The surface we were covering was mostly helix, edged by loops: a hydrophobic patch with basic residues on one side and acidic residues on the other. It belonged to the sulfate transporter/antisigma-factor antagonist STAS from Leptonema illini, and the binder was an antibody Fv. Nothing here was measured, and every verdict on binding came from predicted structures.

The target sequence was: MTDLFSVEIQNIAQRPVLRMAGELTAEGESRLTAAFESLIQASPEQVVFDFSEVKYINSGGISILLNLISRSRFEGKKILFAGLTRHLRKVVEIVGMDEFVQIVDRLD

The starting Fv was: VH: QVQLQQPGTELVKPGASVKLSCKASGYTVLGAYIHWVKQRPGQGLEWIGHINLNTGGTNYNEKFKRMATLTVDKSSSTAYMQLSSLTSEDSAVYYCARYGLIDQEIVAYWGQGTSVTVSS VL: EIQMTQTTSSLSASLGDRVTISCRASQDIEYMLNWYQQKPDGTVKLLIYYASSLASGVPSRFSGSGSGTDYSLTISNLEQEDIATYFCQQDDSKPETFGGGTKLEIK

The two are predicted to dock like this:
Amino acid sequence: MTDLFSVEIQNIAQRPVLRMAGELTAEGESRLTAAFESLIQASPEQVVFDFSEVKYINSGGISILLNLISRSRFEGKKILFAGLTRHLRKVVEIVGMDEFVQIVDRLD
Amino acid sequence: QVQLQQPGTELVKPGASVKLSCKASGYTVLGAYIHWVKQRPGQGLEWIGHINLNTGGTNYNEKFKRMATLTVDKSSSTAYMQLSSLTSEDSAVYYCARYGLIDQEIVAYWGQGTSVTVSS
Amino acid sequence: EIQMTQTTSSLSASLGDRVTISCRASQDIEYMLNWYQQKPDGTVKLLIYYASSLASGVPSRFSGSGSGTDYSLTISNLEQEDIATYFCQQDDSKPETFGGGTKLEIK
Repeated sequence: MTDLFSVEIQNIAQRPVLRMAGELTAEGESRLTAAFESLIQASPEQVVFDFSEVKYINSGGISILLNLISRSRFEGKKILFAGLTRHLRKVVEIVGMDEFVQIVDRLD
Repeated sequence: QVQLQQPGTELVKPGASVKLSCKASGYTVLGAYIHWVKQRPGQGLEWIGHINLNTGGTNYNEKFKRMATLTVDKSSSTAYMQLSSLTSEDSAVYYCARYGLIDQEIVAYWGQGTSVTVSS
Repeated sequence: EIQMTQTTSSLSASLGDRVTISCRASQDIEYMLNWYQQKPDGTVKLLIYYASSLASGVPSRFSGSGSGTDYSLTISNLEQEDIATYFCQQDDSKPETFGGGTKLEIK
């Protein structure tokens, strides 16, 4: 049994952030998608994903992120990924997400 | 099993251009980029740049930017590198390489290389 | 551009030996270091990524270590098939750069 995936919206530095935790797999799709839809309804300037509590991402999780990146771009939003481990940063880069998102170490 | 297929040799005259191919085949891995690497005889490796197979987006080593052009044919999963205005210093083996993921493990596949010889 | 230095250009060892190949970066590369094996026929294979993670299908006699600017590849219990040139490579920043290589021969 994988760790239960969780996501919540937190305001950090006056911007809404998708703060995720646990293991991002296909089983997390409905939770992450629902949080994303709630966040995008506030019409933020950028869509912010915080990975600081994410321990694991598989191919299902990558597919979810690619879909949400595509949806963010359709809405004309900048996309920010924060808090990636070194391994997950390389995963993100290998699959080509770095072309569409800004990667930072931490949110301030 | 993922393979990157490159032609074995190319003979070209100084000042000419050559277009090298790198065809990806086999199992699909989660990996967007094809990287290109140059190796002169008895020398180390130099990164030329990479191209996103899905978007065509490129990134070049500034050293090669004026003579190398990366393109992709998404329908055939083939990346191309055109080398222009060739000199004897461009005689080298040119590799393509692809990083990917299998079960969250990072893998890399390298083609066998294309030997380009520039001579009169 | 980050310079990668392998000060040992060639190395000779006996079957069964343990060898260590060093690699130094001109700045902190935060474990973004890979090791490659190039066989005499030109075939290139990834051995290690993230300084110490073993690539799929690579024998456990290969290991990587290091941090900051200083990294090492260790090959224990050398076998005949380990005759090759070994390159380090940083992928922390563009352009990606390689060390000059260390050629390993077995006497």

Numbering runs sequentially along each chain. Antibody residues carry VH or VL, and residues without a chain label are the target's.

At the start, VH Ala32, VH Tyr99, VH Leu101 and VH Ile106 covered the patch formed by Val91, Ile94 and Val95. VH Tyr33, VH Asn52 and VH Thr55 hydrogen-bonded to the acidic edge at Asp98 and Glu99. On the basic side, VL Glu30 paired with Arg86, and VL Asp91 with Lys90. Each mutant was built on the best design so far, the incumbent, and compared with it.

We began with VH p.Tyr33Phe/p.Thr55Phe, which was predicted to impair binding. VH Tyr33, in CDR-H1, had hydrogen-bonded to Asp98, and VH Thr55, in CDR-H2, to Glu99. The phenylalanines lay against Gly96, Glu99 and Phe100, but had no hydroxyls to offer. Leaving those carboxylates with fewer polar partners probably explained the loss.

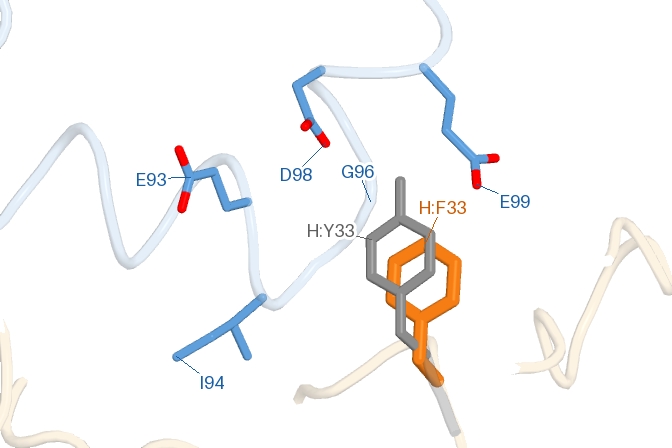
VH p.Tyr33Phe near Gly96, Asp98 and Glu99, with the old side chain in gray, the new one in orange and target residues in blue. The close-ups each come from a single predicted structure, whose polar contacts are dashed; some don't hold up in repeat predictions, and the text doesn't count them.

VH p.Leu30His was predicted to be neutral. The CDR-H1 leucine had rested against Ser59, whereas the histidine only grazed Val95. Giving up the Ser59 contact apparently cost little, and the starting design stayed in place.

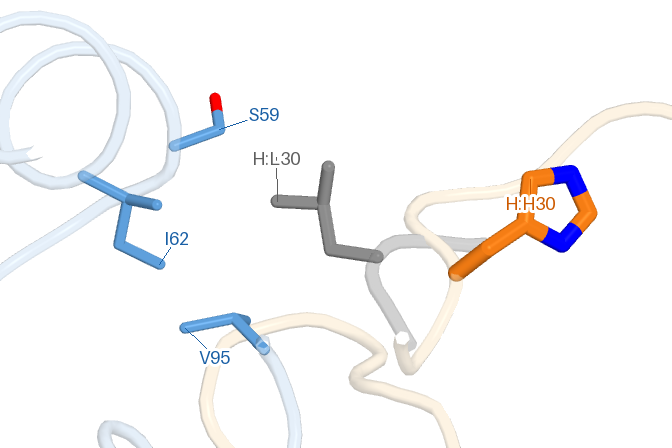
VH p.Leu30His beside Ser59, Ile62 and Val95.

VH p.Leu30Met/p.Tyr33Phe came out behind in the prediction. The methionine kept Ser59 and reached Ile62, but the phenylalanine again gave up the hydrogen bond to Asp98, and VH Thr55 lost its hold on Glu99 and Phe100. Suspicion fell on the missing tyrosine hydroxyl, though that mutation had not been tested alone.

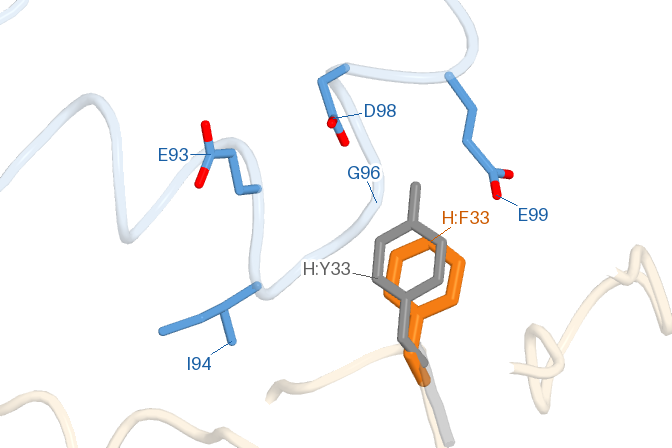
VH p.Tyr33Phe among Gly96, Asp98 and Glu99.

Combining VH p.Gly57Asp/p.Tyr99Met/p.Leu101Arg with VL p.Tyr50Arg was predicted to be strongly deleterious. No reliable binding arrangement emerged, so only the old contacts could guide us. VH Tyr99 had covered Ile94, and VH Leu101 had covered Val91. VL Tyr50 had lain along Arg86, His87 and Lys90, and VH Gly57 near Glu99. The mutant thus risked a charge on the hydrophobic patch and repulsion at both edges.

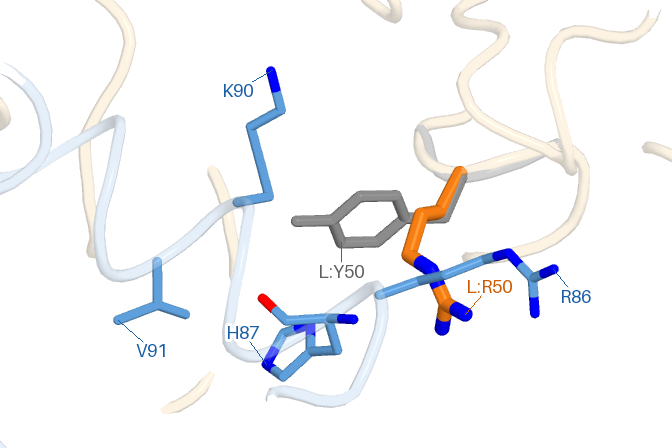
VL p.Tyr50Arg, laid onto the earlier design's pose, beside Arg86, His87, Lys90 and Val91.

The prediction put VH p.Leu30Phe/p.Gly31Lys with VL p.Glu30Asp/p.Tyr49Ile behind the incumbent. VH Phe30 spread onto Ile62, Leu66 and Val95, and VL Asp30 kept the salt bridge to Arg86. However, VH Lys31 and the framework residue VL Ile49 lost their predecessors' faint contacts with Ile94 and His87, respectively. The backbone hydrogen bond from VH Ala32 to Ile94 also disappeared, suggesting a disturbed CDR-H1.

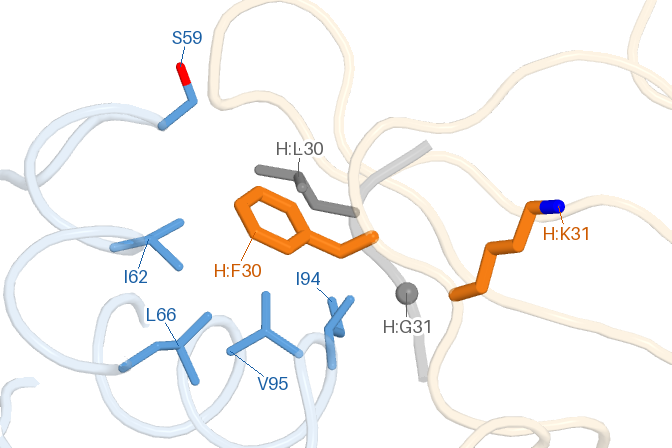
VH p.Leu30Phe/p.Gly31Lys near Ser59, Ile62, Leu66, Ile94 and Val95.

VH p.Leu30Lys left predicted binding essentially unchanged. Instead of resting on Ser59, the lysine merely brushed it, along with Ile94 and Val95, while VH Tyr99 picked up Lys90. Tolerance of both histidine and lysine suggested a peripheral position.

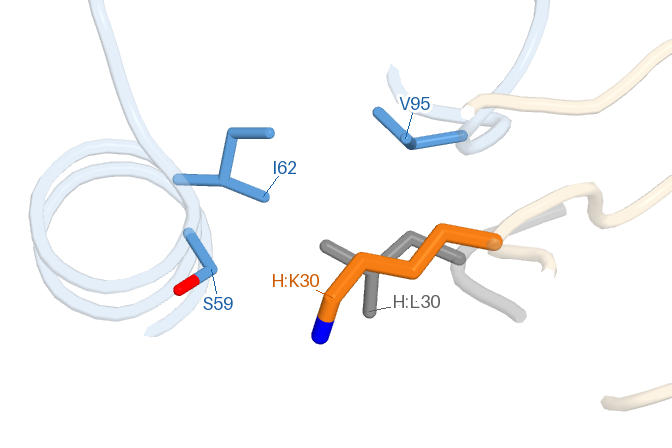
VH p.Leu30Lys beside Ser59, Ile62 and Val95.

With VH p.Ala32Met/p.Ile106Met, the design fell far behind in the prediction. VH Met32 preserved the alanine's backbone bond to Ile94 and its contact with Val95, and added Gly96. In CDR-H3, VH Met106 kept Ile94 but let go of Lys90. Such modest changes did not explain so large a drop, although long, flexible side chains may have fitted these sites poorly.

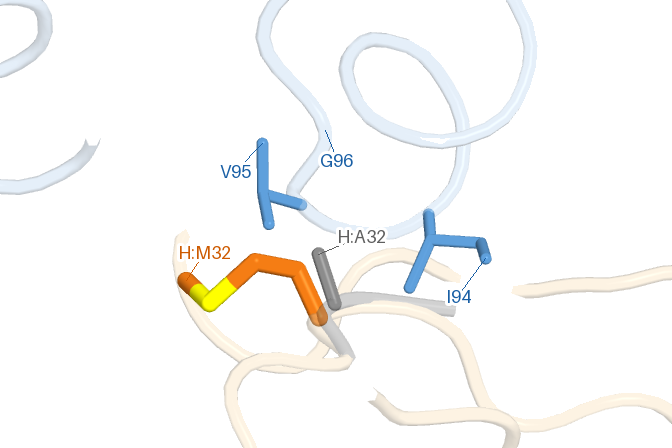
VH p.Ala32Met next to Ile94, Val95 and Gly96.

VH p.Asn52Phe/p.Gly100Ser was predicted to impair binding severely. The CDR-H2 asparagine had hydrogen-bonded to Glu99, whereas the ring could only press against Gly96, Glu99 and Phe100. VH Ser100 skimmed Ile94, as the glycine had. The Fv shifted on the target and lost the backbone bond between VH Ala32 and Ile94, perhaps because the added bulk did not fit.

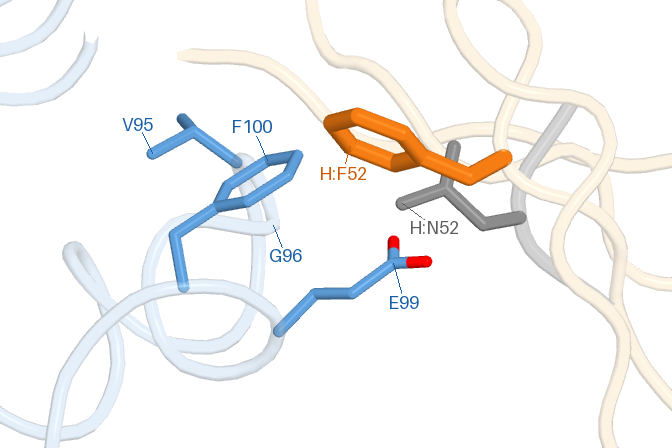
VH p.Asn52Phe among Val95, Gly96, Glu99 and Phe100.

Next came VH p.Leu30Phe/p.Gly31Ser, predicted to be deleterious. The phenylalanine extended the leucine's Ser59 contact to Ile62, Ser63, Leu66 and Val95, while the serine remained at the fringe of Ile94. A broader footprint had not been enough, and the contacts offered no clear culprit.

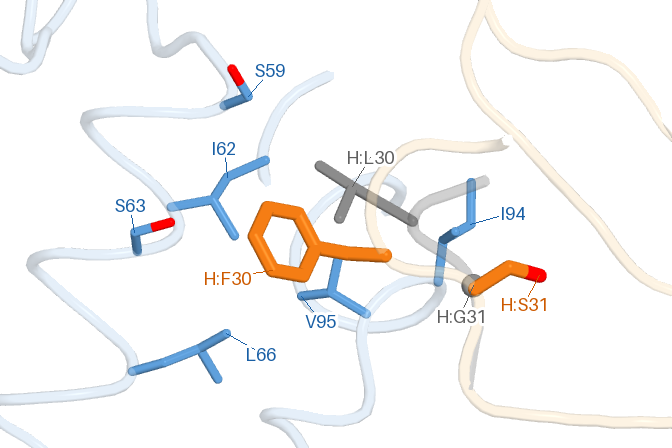
VH p.Leu30Phe/p.Gly31Ser near Ser59, Ile62, Ser63, Leu66, Ile94 and Val95.

VH p.Gly31Ser alone also came out behind in the prediction, so the serine could account for the preceding result. Its marginal contact with Ile94 resembled the glycine's, though VH Thr55 slipped off Phe100. My inference was that CDR-H1 needed glycine's backbone freedom or small size here.

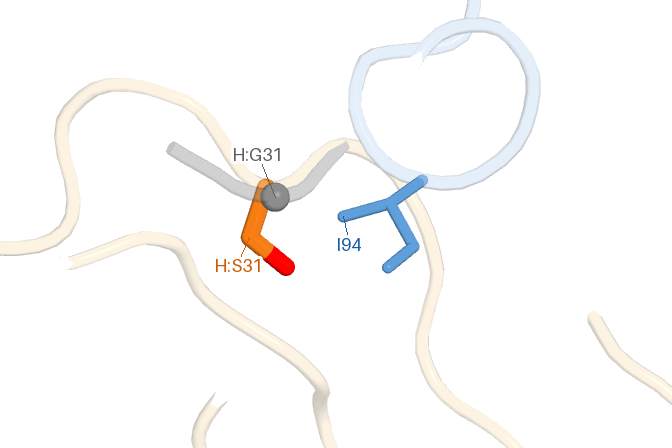
VH p.Gly31Ser beside Ile94.

VH p.Ala32Pro/p.Leu101Phe was predicted to improve binding. In CDR-H3, the leucine had touched only Val91, but the phenylalanine also reached Ile57, Asn58 and Ile62, and nearby VH Asp103 gained backbone hydrogen bonding with Ser59. The proline, lacking an amide hydrogen, surrendered the bond to Ile94 but sat against Val95 and Gly96. Fuller coverage of the hydrophobic patch and a stiffer CDR-H1 were both plausible contributors. This pair became the incumbent.

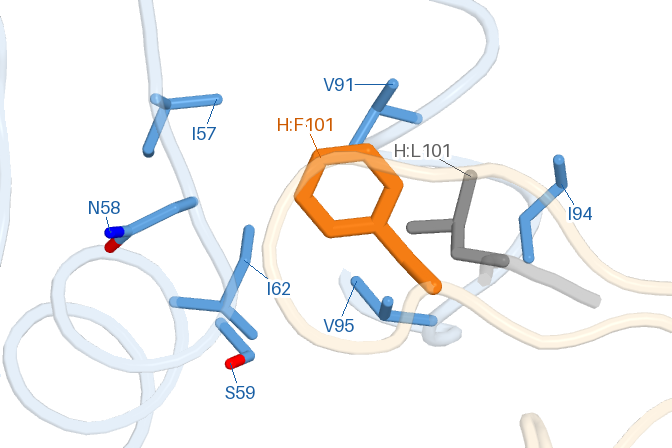
VH p.Leu101Phe among Ile57, Asn58, Ser59, Ile62 and Val91.

VH p.Ile106Leu with VL p.Asp28Val came out far behind that new incumbent in the prediction. The leucine still touched Ile94, but VH Tyr99 lost that residue, and VH Phe101 withdrew from Ile57 and Asn58. In CDR-L1, the valine gave up the aspartate's glancing contact with Arg86. Altered branching may have unsettled CDR-H3, although removing an acid near Arg86 could also have mattered.

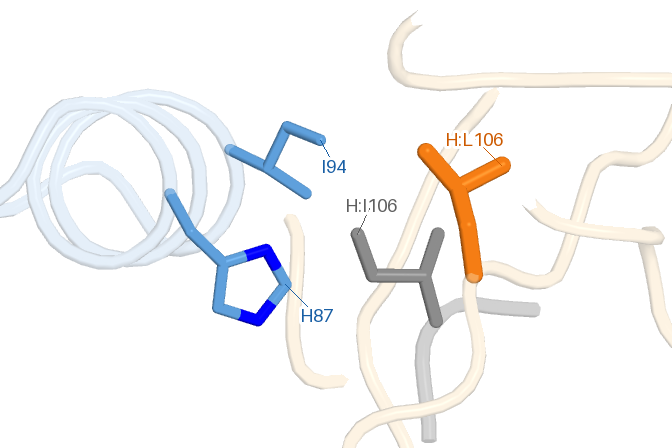
VH p.Ile106Leu beside His87 and Ile94.

Pairing VH p.Tyr99Trp with VL p.Asp91Gln was predicted to be highly deleterious. The tryptophan kept Ile94 and added Lys90. In CDR-L3, the glutamine hydrogen-bonded to Lys90, where the aspartate had offered a complementary charge. Elsewhere, VH Tyr33 gained a bond to Glu99 while VH Thr55 lost its own, and VH Phe101 left Ile57. Either the lost charge or the larger ring might have been responsible.

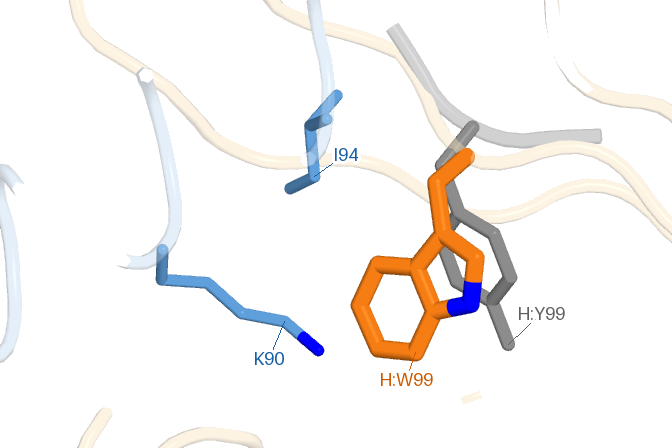
VH p.Tyr99Trp next to Lys90 and Ile94.

VL p.Glu30Tyr came out ahead in the prediction. This CDR-L1 glutamate had formed a salt bridge with Arg86. The tyrosine gave that up but still lay against the arginine, while VL Asp92 lost its packing there. An exposed salt bridge often earns little in water, and an aromatic face against the arginine may have been worth more. The tyrosine joined the incumbent.

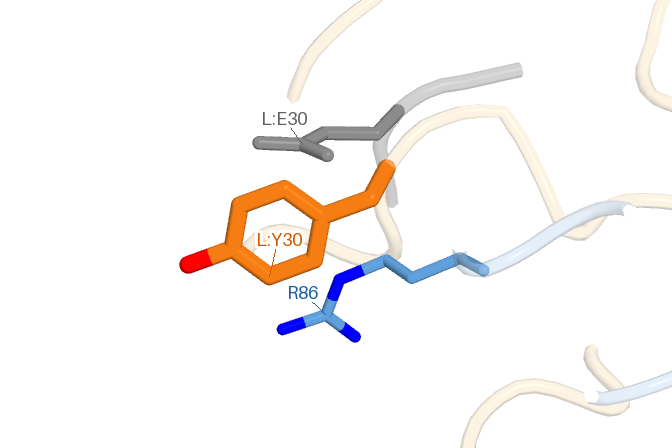
VL p.Glu30Tyr beside Arg86.

VH p.Leu30His/p.Asp103Glu/p.Gln104Asp with VL p.Ser53Lys was predicted to be beneficial. VH Glu103, longer than the aspartate, kept the backbone bonding to Ser59 and added a hydrogen bond to Asn58. VH Asp104 preserved the glutamine's bond to Tyr56 and also settled against Asn58. VH His30, like the leucine by this stage, made no lasting contact, and VL Lys53 in CDR-L2 just reached His87. A closer fit to the Asn58 loop seemed the likeliest explanation, though no mutation was isolated. All four were carried forward.

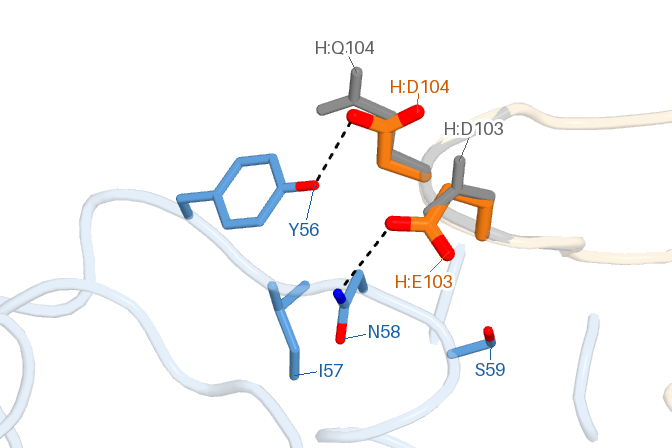
VH p.Asp103Glu/p.Gln104Asp along Tyr56, Ile57, Asn58 and Ser59.

VH p.Gly31Thr/p.Tyr33Asn/p.Asn52Arg with VL p.Tyr30Arg was predicted to impair binding. VH Arg52 traded a hydrogen bond to Glu99 for salt bridges with Asp98 and Glu99, and bonded to the Glu93 backbone. But VH Thr31 and VH Asn33 made no stable contact, VH Pro32 lifted off Val95 and Gly96, and VL Arg30 brought positive charge up to Arg86. The loosened CDR-H1 and that repulsion probably outweighed the gains.

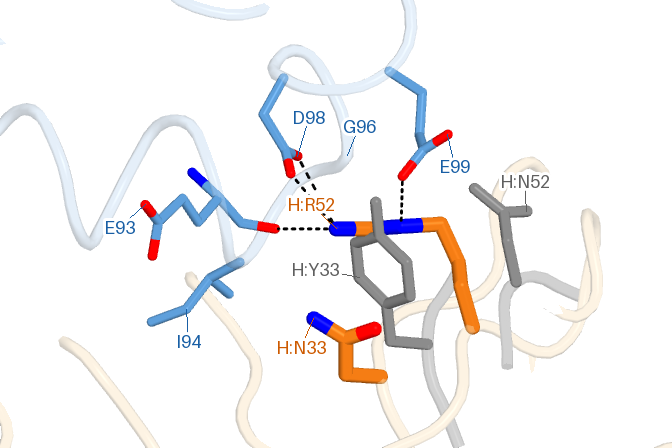
VH p.Tyr33Asn/p.Asn52Arg near Glu93, Gly96, Asp98 and Glu99.

For VH p.Tyr33Arg/p.Thr55Asp/p.Gly57Val/p.Tyr99Trp, the prediction was neutral, so the incumbent stood. VH Arg33 replaced the tyrosine's hydrogen bond with salt bridges to Asp98 and Glu99. VH Asp55 put a negative charge beside Glu99, the threonine's former partner, and VH Val57 leaned on that same glutamate. Gains and losses may have cancelled. VH Trp99 stayed on Ile94, and its tolerance here pointed tentatively to VL Gln91 as the problem in the earlier tryptophan mutant.

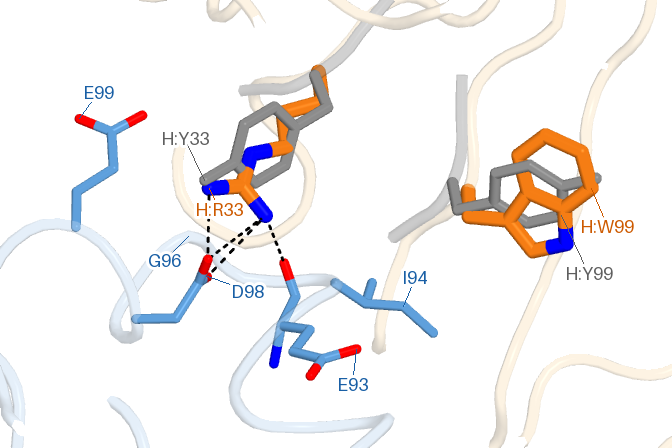
VH p.Tyr33Arg/p.Tyr99Trp near Glu93, Ile94, Asp98 and Glu99.

VH p.Gly31Pro/p.Thr55Ser/p.Gly100Arg with VL p.Asp91Lys came out behind in the prediction. VL Lys91 kept the backbone bond to Lys90 but set like charges side by side. VH Pro31 lost the glycine's light touch on Ile94 and Val95, while VH Ser55 retained the bond to Glu99 and VH Arg100 still only skimmed Ile94. Several neighbors lost their packing on His87, despite a new bond to it from VL Tyr50. Repulsion and a constrained CDR-H1 were both reasonable suspects.

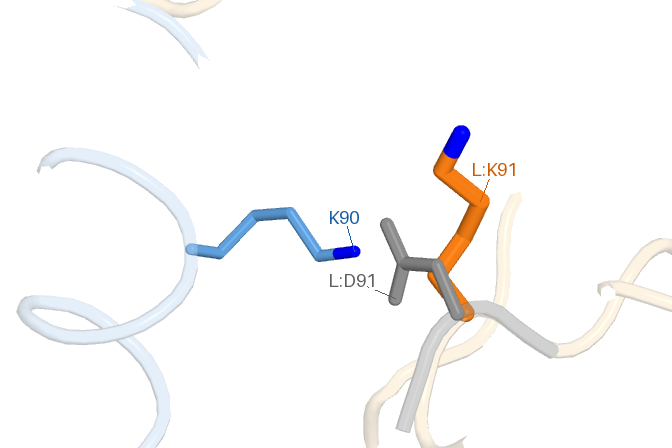
VL p.Asp91Lys beside Lys90.

The overall best design therefore carried VH p.Leu30His/p.Ala32Pro/p.Leu101Phe/p.Asp103Glu/p.Gln104Asp and VL p.Glu30Tyr/p.Ser53Lys. It came out far ahead of the start in the prediction, with a confidently modelled interface.

Its sequence was: VH: QVQLQQPGTELVKPGASVKLSCKASGYTVHGPYIHWVKQRPGQGLEWIGHINLNTGGTNYNEKFKRMATLTVDKSSSTAYMQLSSLTSEDSAVYYCARYGFIEDEIVAYWGQGTSVTVSS VL: EIQMTQTTSSLSASLGDRVTISCRASQDIYYMLNWYQQKPDGTVKLLIYYASKLASGVPSRFSGSGSGTDYSLTISNLEQEDIATYFCQQDDSKPETFGGGTKLEIK

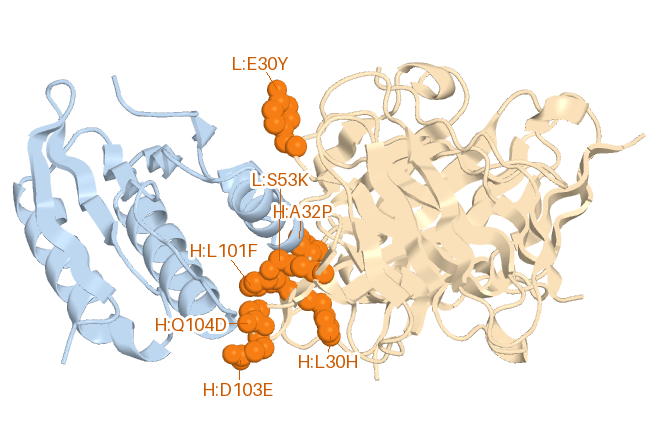
The whole final complex, with the target in pale blue, the Fv in pale orange and side chains that differ from the start as orange spheres.

So what did this target want? At the center, the predictions favored close hydrophobic coverage: an aromatic VH Phe101 over Ile62 and Val91, a compact VH Pro32 against Val95 and Gly96, and VH Tyr99 and the β-branched VH Ile106 on Ile94. Along the loop from Tyr56 to Ser59, they favored the hydrogen bonding of VH Glu103 and VH Asp104.

At the acidic edge, they favored hydrogen-bond donors at VH positions 33, 52 and 55, facing Asp98 and Glu99. At the basic edge, they favored aromatic rings and acids: VL Tyr30 on Arg86, VL Tyr49 and VL Tyr50 on His87, VL Asp92 paired with Arg86, and VL Asp91 and VL Glu96 at Lys90.

The predictions argued against replacing VH Gly31, and, less firmly because the mutations came in groups, against replacing VH Ile106, swapping the donors at the acidic edge for phenylalanine, or pointing positive charges at Arg86 and Lys90. Extra contacts from VH position 30 brought no evident predicted benefit.